# Design review of a minibinder against a transcriptional regulatory protein

The target was a transcriptional regulatory protein, or possibly one domain of it.

Target sequence: MTVSKTAEKSSEKPADSAKGRKDAAEAQGQGSTDALQLGELSEQLGYVLKRAQLKVFENFLRCMASLQLTPAQFSVLLLVEKNPGRNQTEIASTLGILRPNFVAMLDNLESRDLCARIRSTNDRRSHILVLTDKGKAVLTRAKKLVATKHEARLNDLLGQANREALIEMLSKIANEF

Starting binder sequence: DEDEEERRLRRREQAEVEAFEMAQAASRLPPEIAARFRRLALRVLEAIFEDLPEAERLLEELRRLYRRYIRRGR

Here is the predicted structure of the unmutated complex.
């Protein structure tokens, strides 16, 4: 019970009996309400990354709601556009998605006429992935939404130089750690 | 062993993929309902590495909402 005094110093400022935490963002809003202090936790990269991912994905889902695209679906469409004619195994491997789950994702995209699986004439056991005309149009709109409603917000928050540096550092972790 | 670890990884990926697909399927419903789908999907993502049973429980809650609001009876 001793530690509760620390949390109770709620320190602040808000307040009084109605210790509401509704308006505080735990990671960003420290000290504005009766929120818990993070202490050493705020220095843990794994914790901060998890919190950041949740926020980035939340904003992505909002921005892409009109096109009904998830982050993974957007990644598939981008990769297929960049690498036309590649088989689904190559795309799944590059994205780090297990084959059974990737097949289910392709079922979704194909049912929406965004992507098509075409049996290879040279290798009957593989399917070549291509974007349909509708898929290309949806992807063009998706790129604009991501740039103007998602990436622009990250640039406003971080500044362009910091955003670029962050991507480089995260890429280094993803590829070399 | 290897088969069990592969099954757990597949369950984590499936939970995320399905949860986010349901959230986006719900995006054209009234805003408060669409927001509920989105919040539950983010909670699935939050849970899948630390508490897979909780993530799957949340996924089943999403499935119930999906049947109620998007695909009744199936």
């Amino acid at each position: 019970m001793t530690v509760s005094k620390t949390a109770e110093k709620s320190s602040e400022k808000p307040a009084d009996s109605a210790k509401g935490r509704k308006d505080a963002a735990e990671a960003q809003g420290q000290g504005s309400t009766d929120a818990l202090q993070l202490g050493e936790l705020s220095e843990q990269l794994g914790y901060v990354l998890k919190r950041a991912q949740l926020k980035v994905f939340e904003n992505f889902l909002r921005c892409m709601a009109s096109l009904q695209l998830t982050p993974a679906q957007f990644s598939v469409l981008l990769l297929v556009e960049k690498n036309p004619g590649r088989n689904q195994t190559e795309i799944a491997s590059t994205l780090g998605i297990l084959r059974p789950n990737f097949v289910a994702m392709l079922d979704n995209l194909e049912s929406r006429d965004l992507c098509a699986r075409i049996r290879s004439t040279n290798d009957r056991r593989s399917h070549i992935l291509v974007l349909t005309d509708k898929g290309k149009a949806v992807l063009t709109r998706a790129k604009k939404l991501v740039a103007t409603k998602h990436e622009a917000r990250l640039n406003d928050l971080l500044g362009q130089a910091n955003r670029e540096a962050l991507i480089e550092m995260l890429s280094k972790i993803a590829n070399e750690f | 062993d290897e088969d069990e670890e592969e099954r757990r990884l597949r369950r984590r990926e499936q939970a995320e993929v399905e949860a986010f697909e349901m959230a986006q399927a719900a995006s054209r419903l009234p805003p408060e309902i669409a927001a509920r789908f989105r919040r539950l999907a983010l909670r699935v993502l939050e849970a899948i590495f630390e508490d897979l049973p909780e993530a799957e429980r949340l996924l089943e809650e999403l499935r119930r909402l999906y049947r109620r609001y998007i695909r009744r009876g199936r």

All structures and changes in binding described here were predicted by computation, and none was measured.

## The middle of helix 1

The Q24M mutant ranked far worse than the starting design, which remained the reference. In the binder's first helix, Q24 had hydrogen-bonded to the backbone of target L61, M64 and L69, where a helix runs into a loop, and had rested against L61, Q68 and L69. Methionine has no amide to make those bonds, and the mutant could not be placed reliably on the target. In this sequence, apparently, nothing made up for the loss.

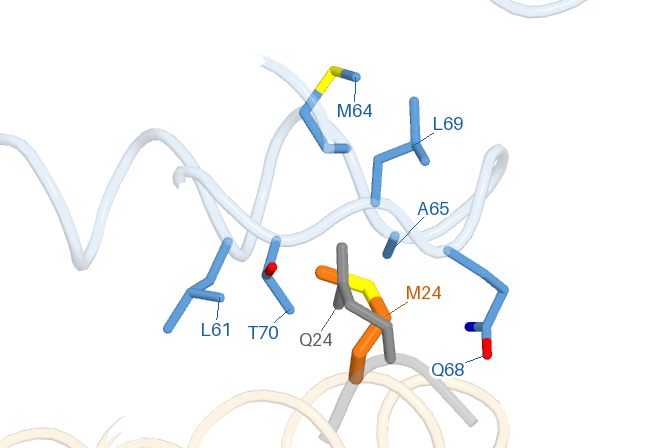
Q24M beside target L61, M64, Q68 and L69, with the old side chain in gray, the new one in orange and target residues in blue. Only one of the repeated predictions is pictured each time, with dashes for its possible hydrogen bonds; the text goes by what most predictions agree on, which may be fewer bonds.

Combining E6K, V17P and E21A also ranked far worse, and left no dependable model of the complex. Binder E6 had made no lasting contact, but V17 had lain against target M105, and E21 had hydrogen-bonded to target Q73 while touching N108. Proline may have distorted helix 1, and alanine could not supply the glutamate's hydrogen bond, but the effects were not separated.

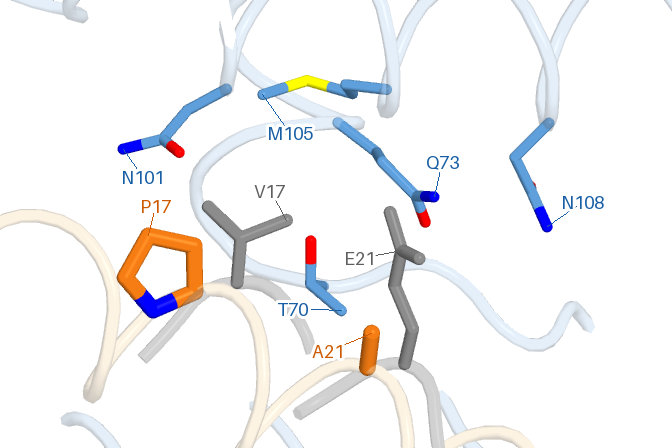
E21A and V17P with target Q73, N101, M105 and N108.

R10I, V17I and Q24M together ranked better, and this mutant became the reference. Binder I10 kept the arginine's contacts with target L98 and P100 and its backbone hydrogen bond to N101. The binder's I17, one carbon larger than valine, reached target N101 as well as M105. Its M24 gave up the glutamine's side-chain hydrogen bonds, nestled among target L61, M64, A65, Q68 and T70, and kept a backbone bond to Q68. Nearby, binder S27 moved its hydrogen bond from the backbone of target A65 to Q68.

Since Q24M alone had ranked far worse, its effect evidently depended on the rest of the helix. One or both isoleucines may have seated helix 1 well enough for nonpolar packing to serve at position 24, though no single mutation could be credited.

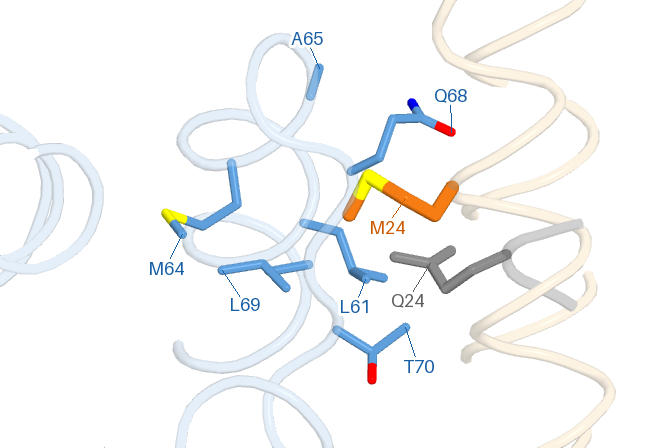
Q24M among target L61, M64, A65, Q68 and T70.

## Helix 3 and the edges of the interface

With I70V, the design ranked about the same as the reference, and the mutation was not kept. Neither residue at this position in binder helix 3 made a consistent contact with the target, which probably explains why removing one carbon mattered little.

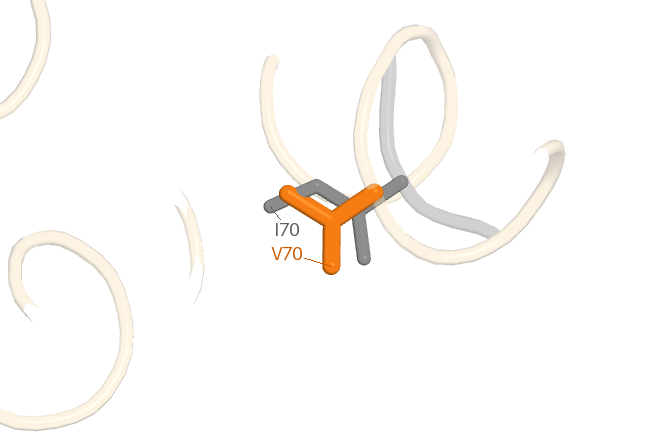
I70V, with no target residue near enough to be drawn.

E21R ranked far worse. The glutamate in helix 1 had hydrogen-bonded to target Q73, whereas the arginine only grazed target T70 and N108. Binder L45 also lost its contact with target L54. A longer, positively charged side chain seemed to fit this polar site poorly and may have disturbed packing farther away.

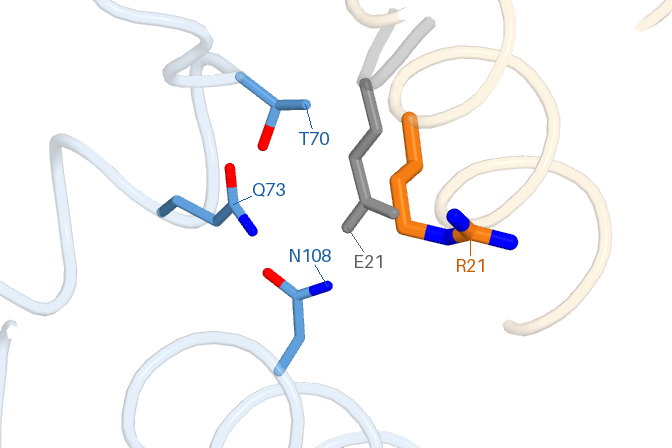
E21R near target T70, Q73 and N108.

The L9Y mutation, early in helix 1, gave a design that ranked far worse. The leucine had only brushed target L98 in the reference, yet with tyrosine no binding arrangement was predicted with confidence. A bulky ring may have been hard to accommodate beside that target loop, but so slight a contact did not explain so large a drop.

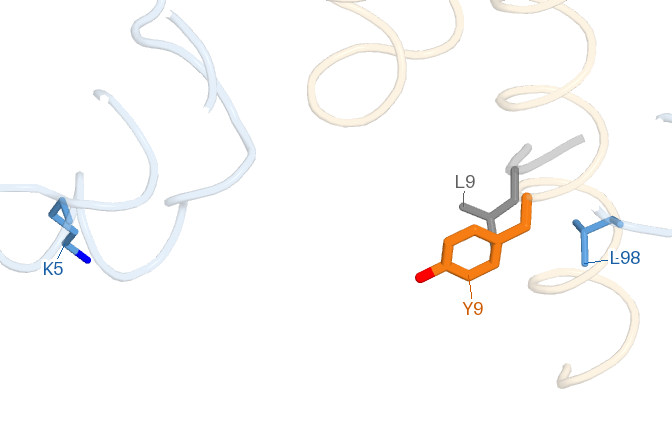
L9Y with target K5 and L98.

In helix 2, L42F left the ranking essentially unchanged and was not carried forward. Leucine had lain across target L54, F57 and E58, while phenylalanine met only L54. Binder F20 lost contact with target L61, and binder M24 and S27 no longer packed against target A65, although binder E21 gained a contact with target T70. The interface thus tolerated some rearrangement, but the larger ring brought no evident benefit.

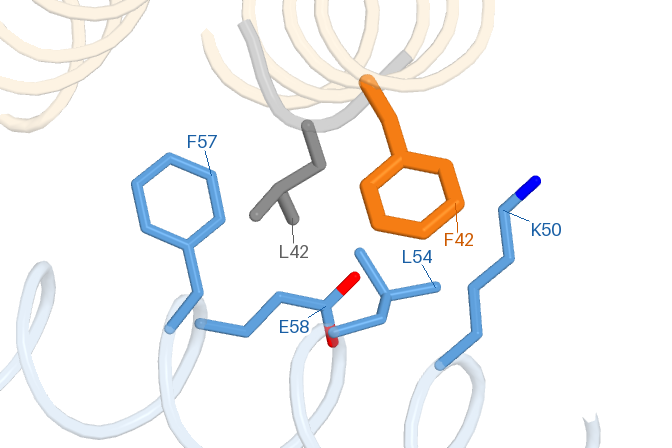
L42F alongside target K50, L54, F57 and E58.

## The binding faces of helices 1 and 2

A mutant carrying E13A and M24T ranked far worse and had no well-defined position on the target. Binder E13 had fitted against target I97, L98 and N101, with hydrogen bonds to the L98 backbone and to N101. Alanine could form neither bond. Threonine, short and branched, was also unlikely to fill the space that binder M24 had occupied between target L61, M64 and T70. Either loss, or both, could have caused the decline.

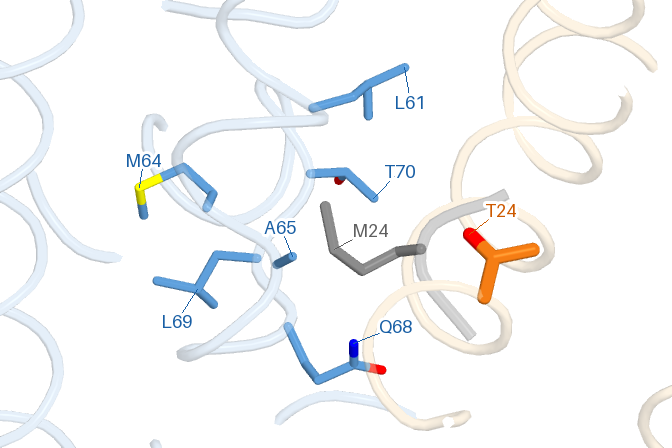
M24T, with the mutant laid onto the earlier design's pose, near target L61, M64, Q68 and T70.

The combination of F20V, M24Y and F49P likewise ranked far worse. Binder F20 had spanned target F57, L61, T70 and P71, but valine reached only F57 and T70. The tyrosine at position 24 hydrogen-bonded to the backbone of target L61 and added contacts with L69 and P71 while losing A65. Binder position 49, in a loop, did not engage the target as either residue.

Elsewhere, binder E21 lost its hydrogen bond to target Q73, and binder E50 its salt bridge to target K50. Binder R38 left target R62 and formed a salt bridge with E58. The new contacts evidently did not compensate. An underfilled hydrophobic patch at position 20 was one plausible cause, though the bulky tyrosine or the loop proline could also have shifted the binder.

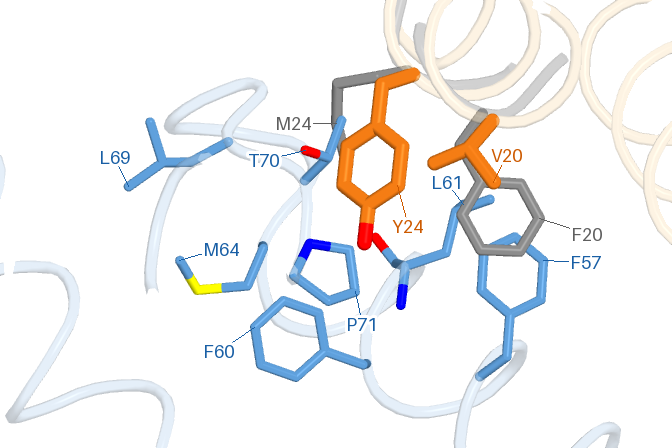
M24Y and F20V with target F57, L61, M64, T70 and P71.

Pairing E13Q with R38Y ranked far worse, and the complex could not be modelled with confidence. Glutamine kept the size of binder E13 but removed its charge, which may have weakened the predicted hydrogen bonds to target L98 and N101. In helix 2, R38 had leaned on target L61 and R62, despite sharing the latter's positive charge. Tyrosine removed that like-charge pairing, but any benefit or harm could not be told apart from the effect of E13Q.

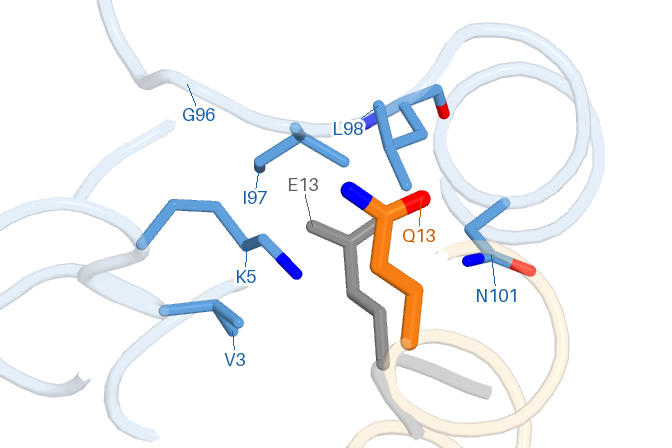
E13Q, with the mutant superimposed on the earlier design's pose, beside target I97, L98 and N101.

E16P with E54L ranked about level with the reference, and neither was retained. Binder E16 had only skimmed target F57, and the proline made no stable contact. Binder position 54, in helix 3, stayed clear of the target before and after. The binder's I17 lost its contact with target N101, and its E21 lost the hydrogen bond to target Q73. That bond therefore seemed dispensable in this setting, and helix 1 could tolerate a proline at this marginal position.

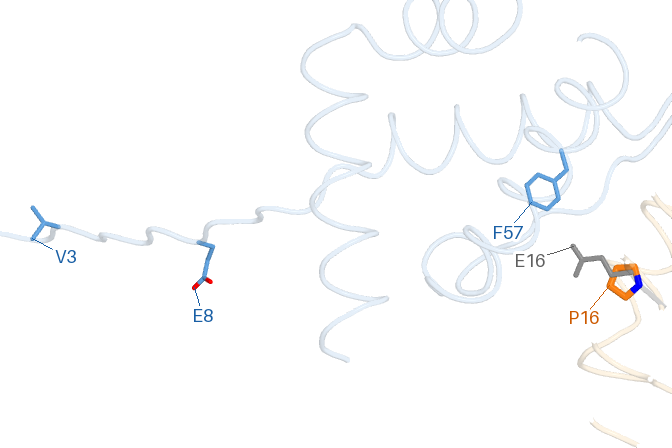
E16P with target V3, E8 and F57.

The A25N, E46K and F49N mutant ranked far worse, with no reliable placement on the target. Binder A25 had made only glancing contact with target Q68, and binder F49 had no regular partner. In helix 2, E46 had rested against target K50 and L54 and made a backbone hydrogen bond to K50. A lysine there would have brought positive charge close to target K50 and R51, so repulsion was a reasonable explanation, although the two asparagines could not be ruled out.

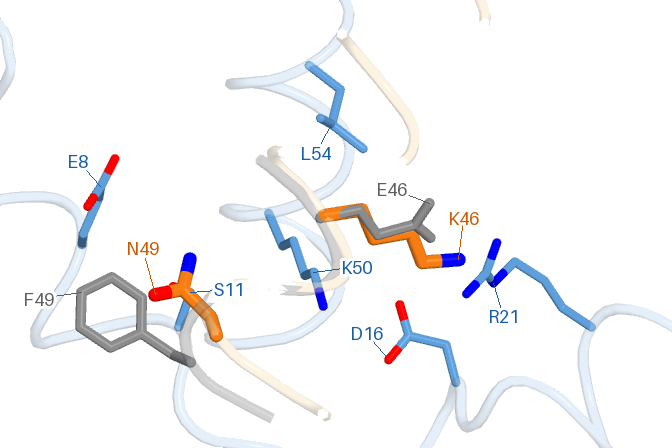
E46K and F49N, with the mutant laid onto the earlier design's pose, near target residues including K50 and L54.

## The rim along helix 1

L9K made no appreciable difference to the ranking, so the reference kept its leucine. Like leucine, the lysine made only faint contact with target L98. Set beside L9Y, this suggested that binder position 9 did not need a hydrophobic residue and accepted a flexible chain more readily than an aromatic ring.

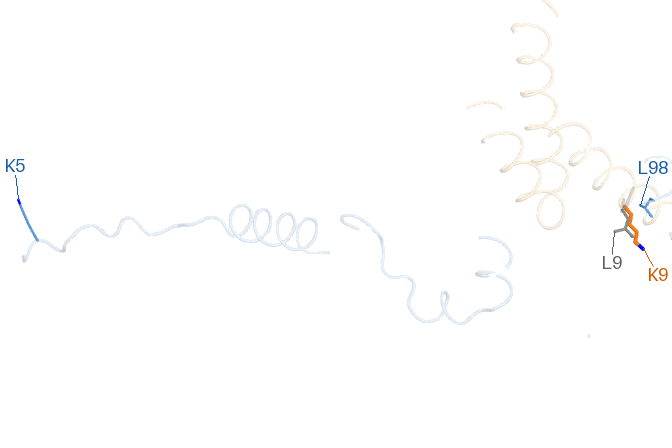
L9K with target K5 and L98.

Introducing E21H made the design rank far worse. Histidine replaced the hydrogen bond to target Q73 with marginal contacts to T70, Q73 and N108, and binder R38 came away from target R62. Both single mutations at position 21 had now ranked far worse, yet the E16P and E54L mutant had lost the same bond without penalty. The glutamate's negative charge or shape may therefore have mattered more than that one bond.

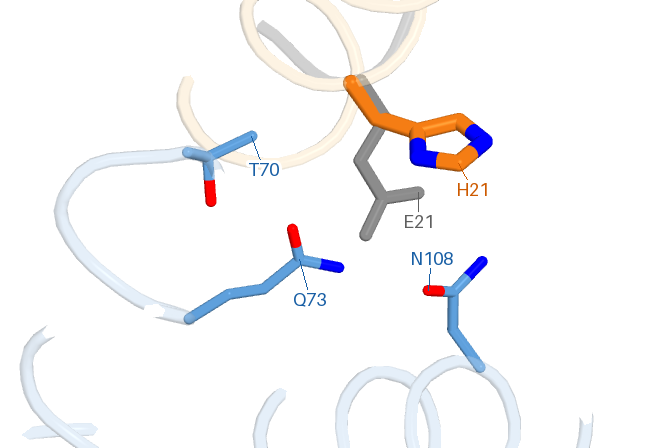
E21H near target T70, Q73 and N108.

## The hydrophobic center and its surroundings

The F20M mutant ranked better and became the reference. In the middle of helix 1, methionine touched the same target residues as phenylalanine had, namely F57, L61, T70 and P71, while binder M24 lost its contact with target A65. The contacts alone did not account for the gain. A flexible nonpolar chain may have conformed to this largely hydrophobic patch better than a rigid ring, while keeping the reach that valine had lacked.

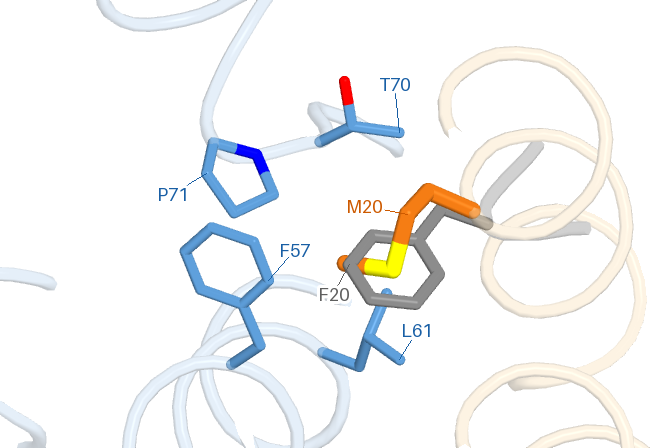
F20M against target F57, L61, T70 and P71.

Together, D1S and I48L ranked better, and both were carried into the new reference. Neither binder position, one at the N terminus and the other in helix 2, had a persistent target contact before or after, so the interface offered no explanation. Leucine generally favors helices more than isoleucine does and might have steadied the binder, but the two mutations were not tried separately.

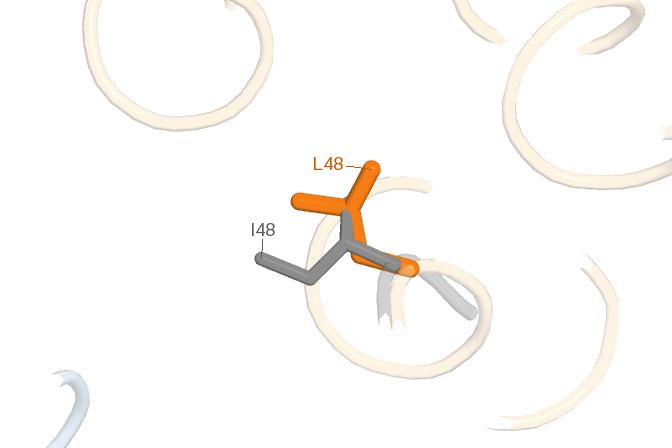
I48L, with the old binder laid onto the new pose and no target residue close enough to be drawn.

E13R combined with R38L ranked far worse and yielded no trustworthy bound structure. Arginine reversed the charge of binder E13 and was unlikely to reproduce its hydrogen bonds to the target's L98 backbone and N101. Leucine shortened and neutralized the binder side chain that had lain against target L61 and R62. Every mutant lacking E13 had fared this way, which pointed to the glutamate, although each had also changed another interface residue.

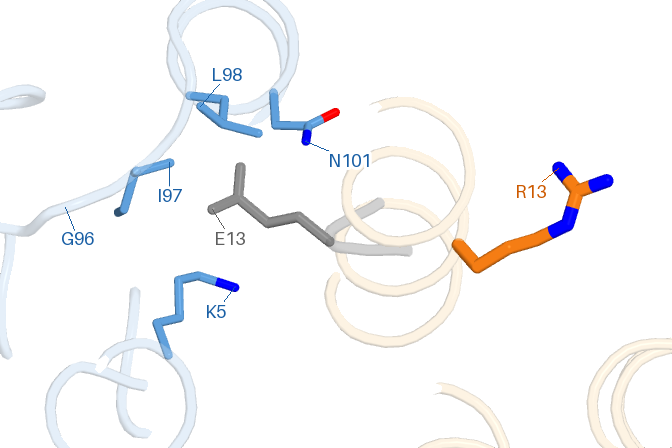
E13R, with the mutant superimposed on the earlier design's pose, beside target G96, I97, L98 and N101.

## The interface as a whole

The best design carried D1S, R10I, V17I, F20M, Q24M and I48L. It ranked far better than the starting design, and its interface was predicted with confidence.

Final binder sequence: SEDEEERRLIRREQAEIEAMEMAMAASRLPPEIAARFRRLALRVLEALFEDLPEAERLLEELRRLYRRYIRRGR

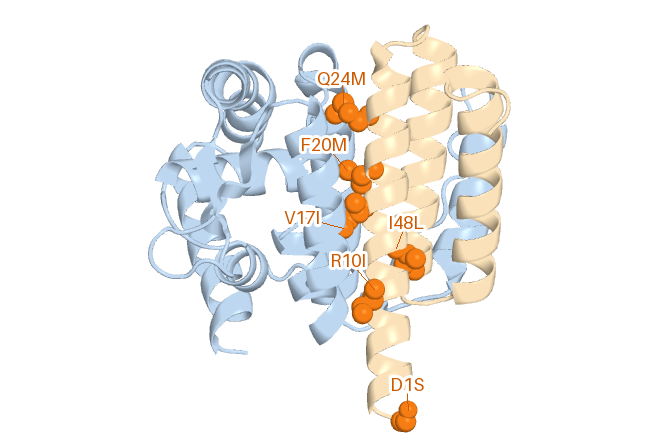
The whole final complex, with the target in pale blue, the binder in pale orange and side chains that differ from the start as orange spheres.

The predictions favored a nonpolar stripe along binder helix 1. Isoleucines at positions 10 and 17 covered the target around L98, P100 and M105. Methionine at 20 lay against target F57, L61 and P71, and methionine at 24 against target L61, M64 and the loop from Q68 to T70, though the latter was favored only in company with the isoleucines. Two binder glutamates appeared worth preserving: E13 facing target L98 and N101, and E21 facing target Q73.

On helix 2, the favored design kept leucines at 42 and 45 over target L54, F57 and E58, arginine at 38 against target L61 and R62, and glutamate at 46, which ended in a salt bridge with target R51. Binder S27 and R28 completed the edge at target Q68.

The predictions disfavored arginine or histidine at binder position 21 and tyrosine at 9. Less certainly, because the mutations came in combinations, they also disfavored replacing E13, putting proline at 17, shortening the side chains at 20 or 24, and placing a positive charge at 46.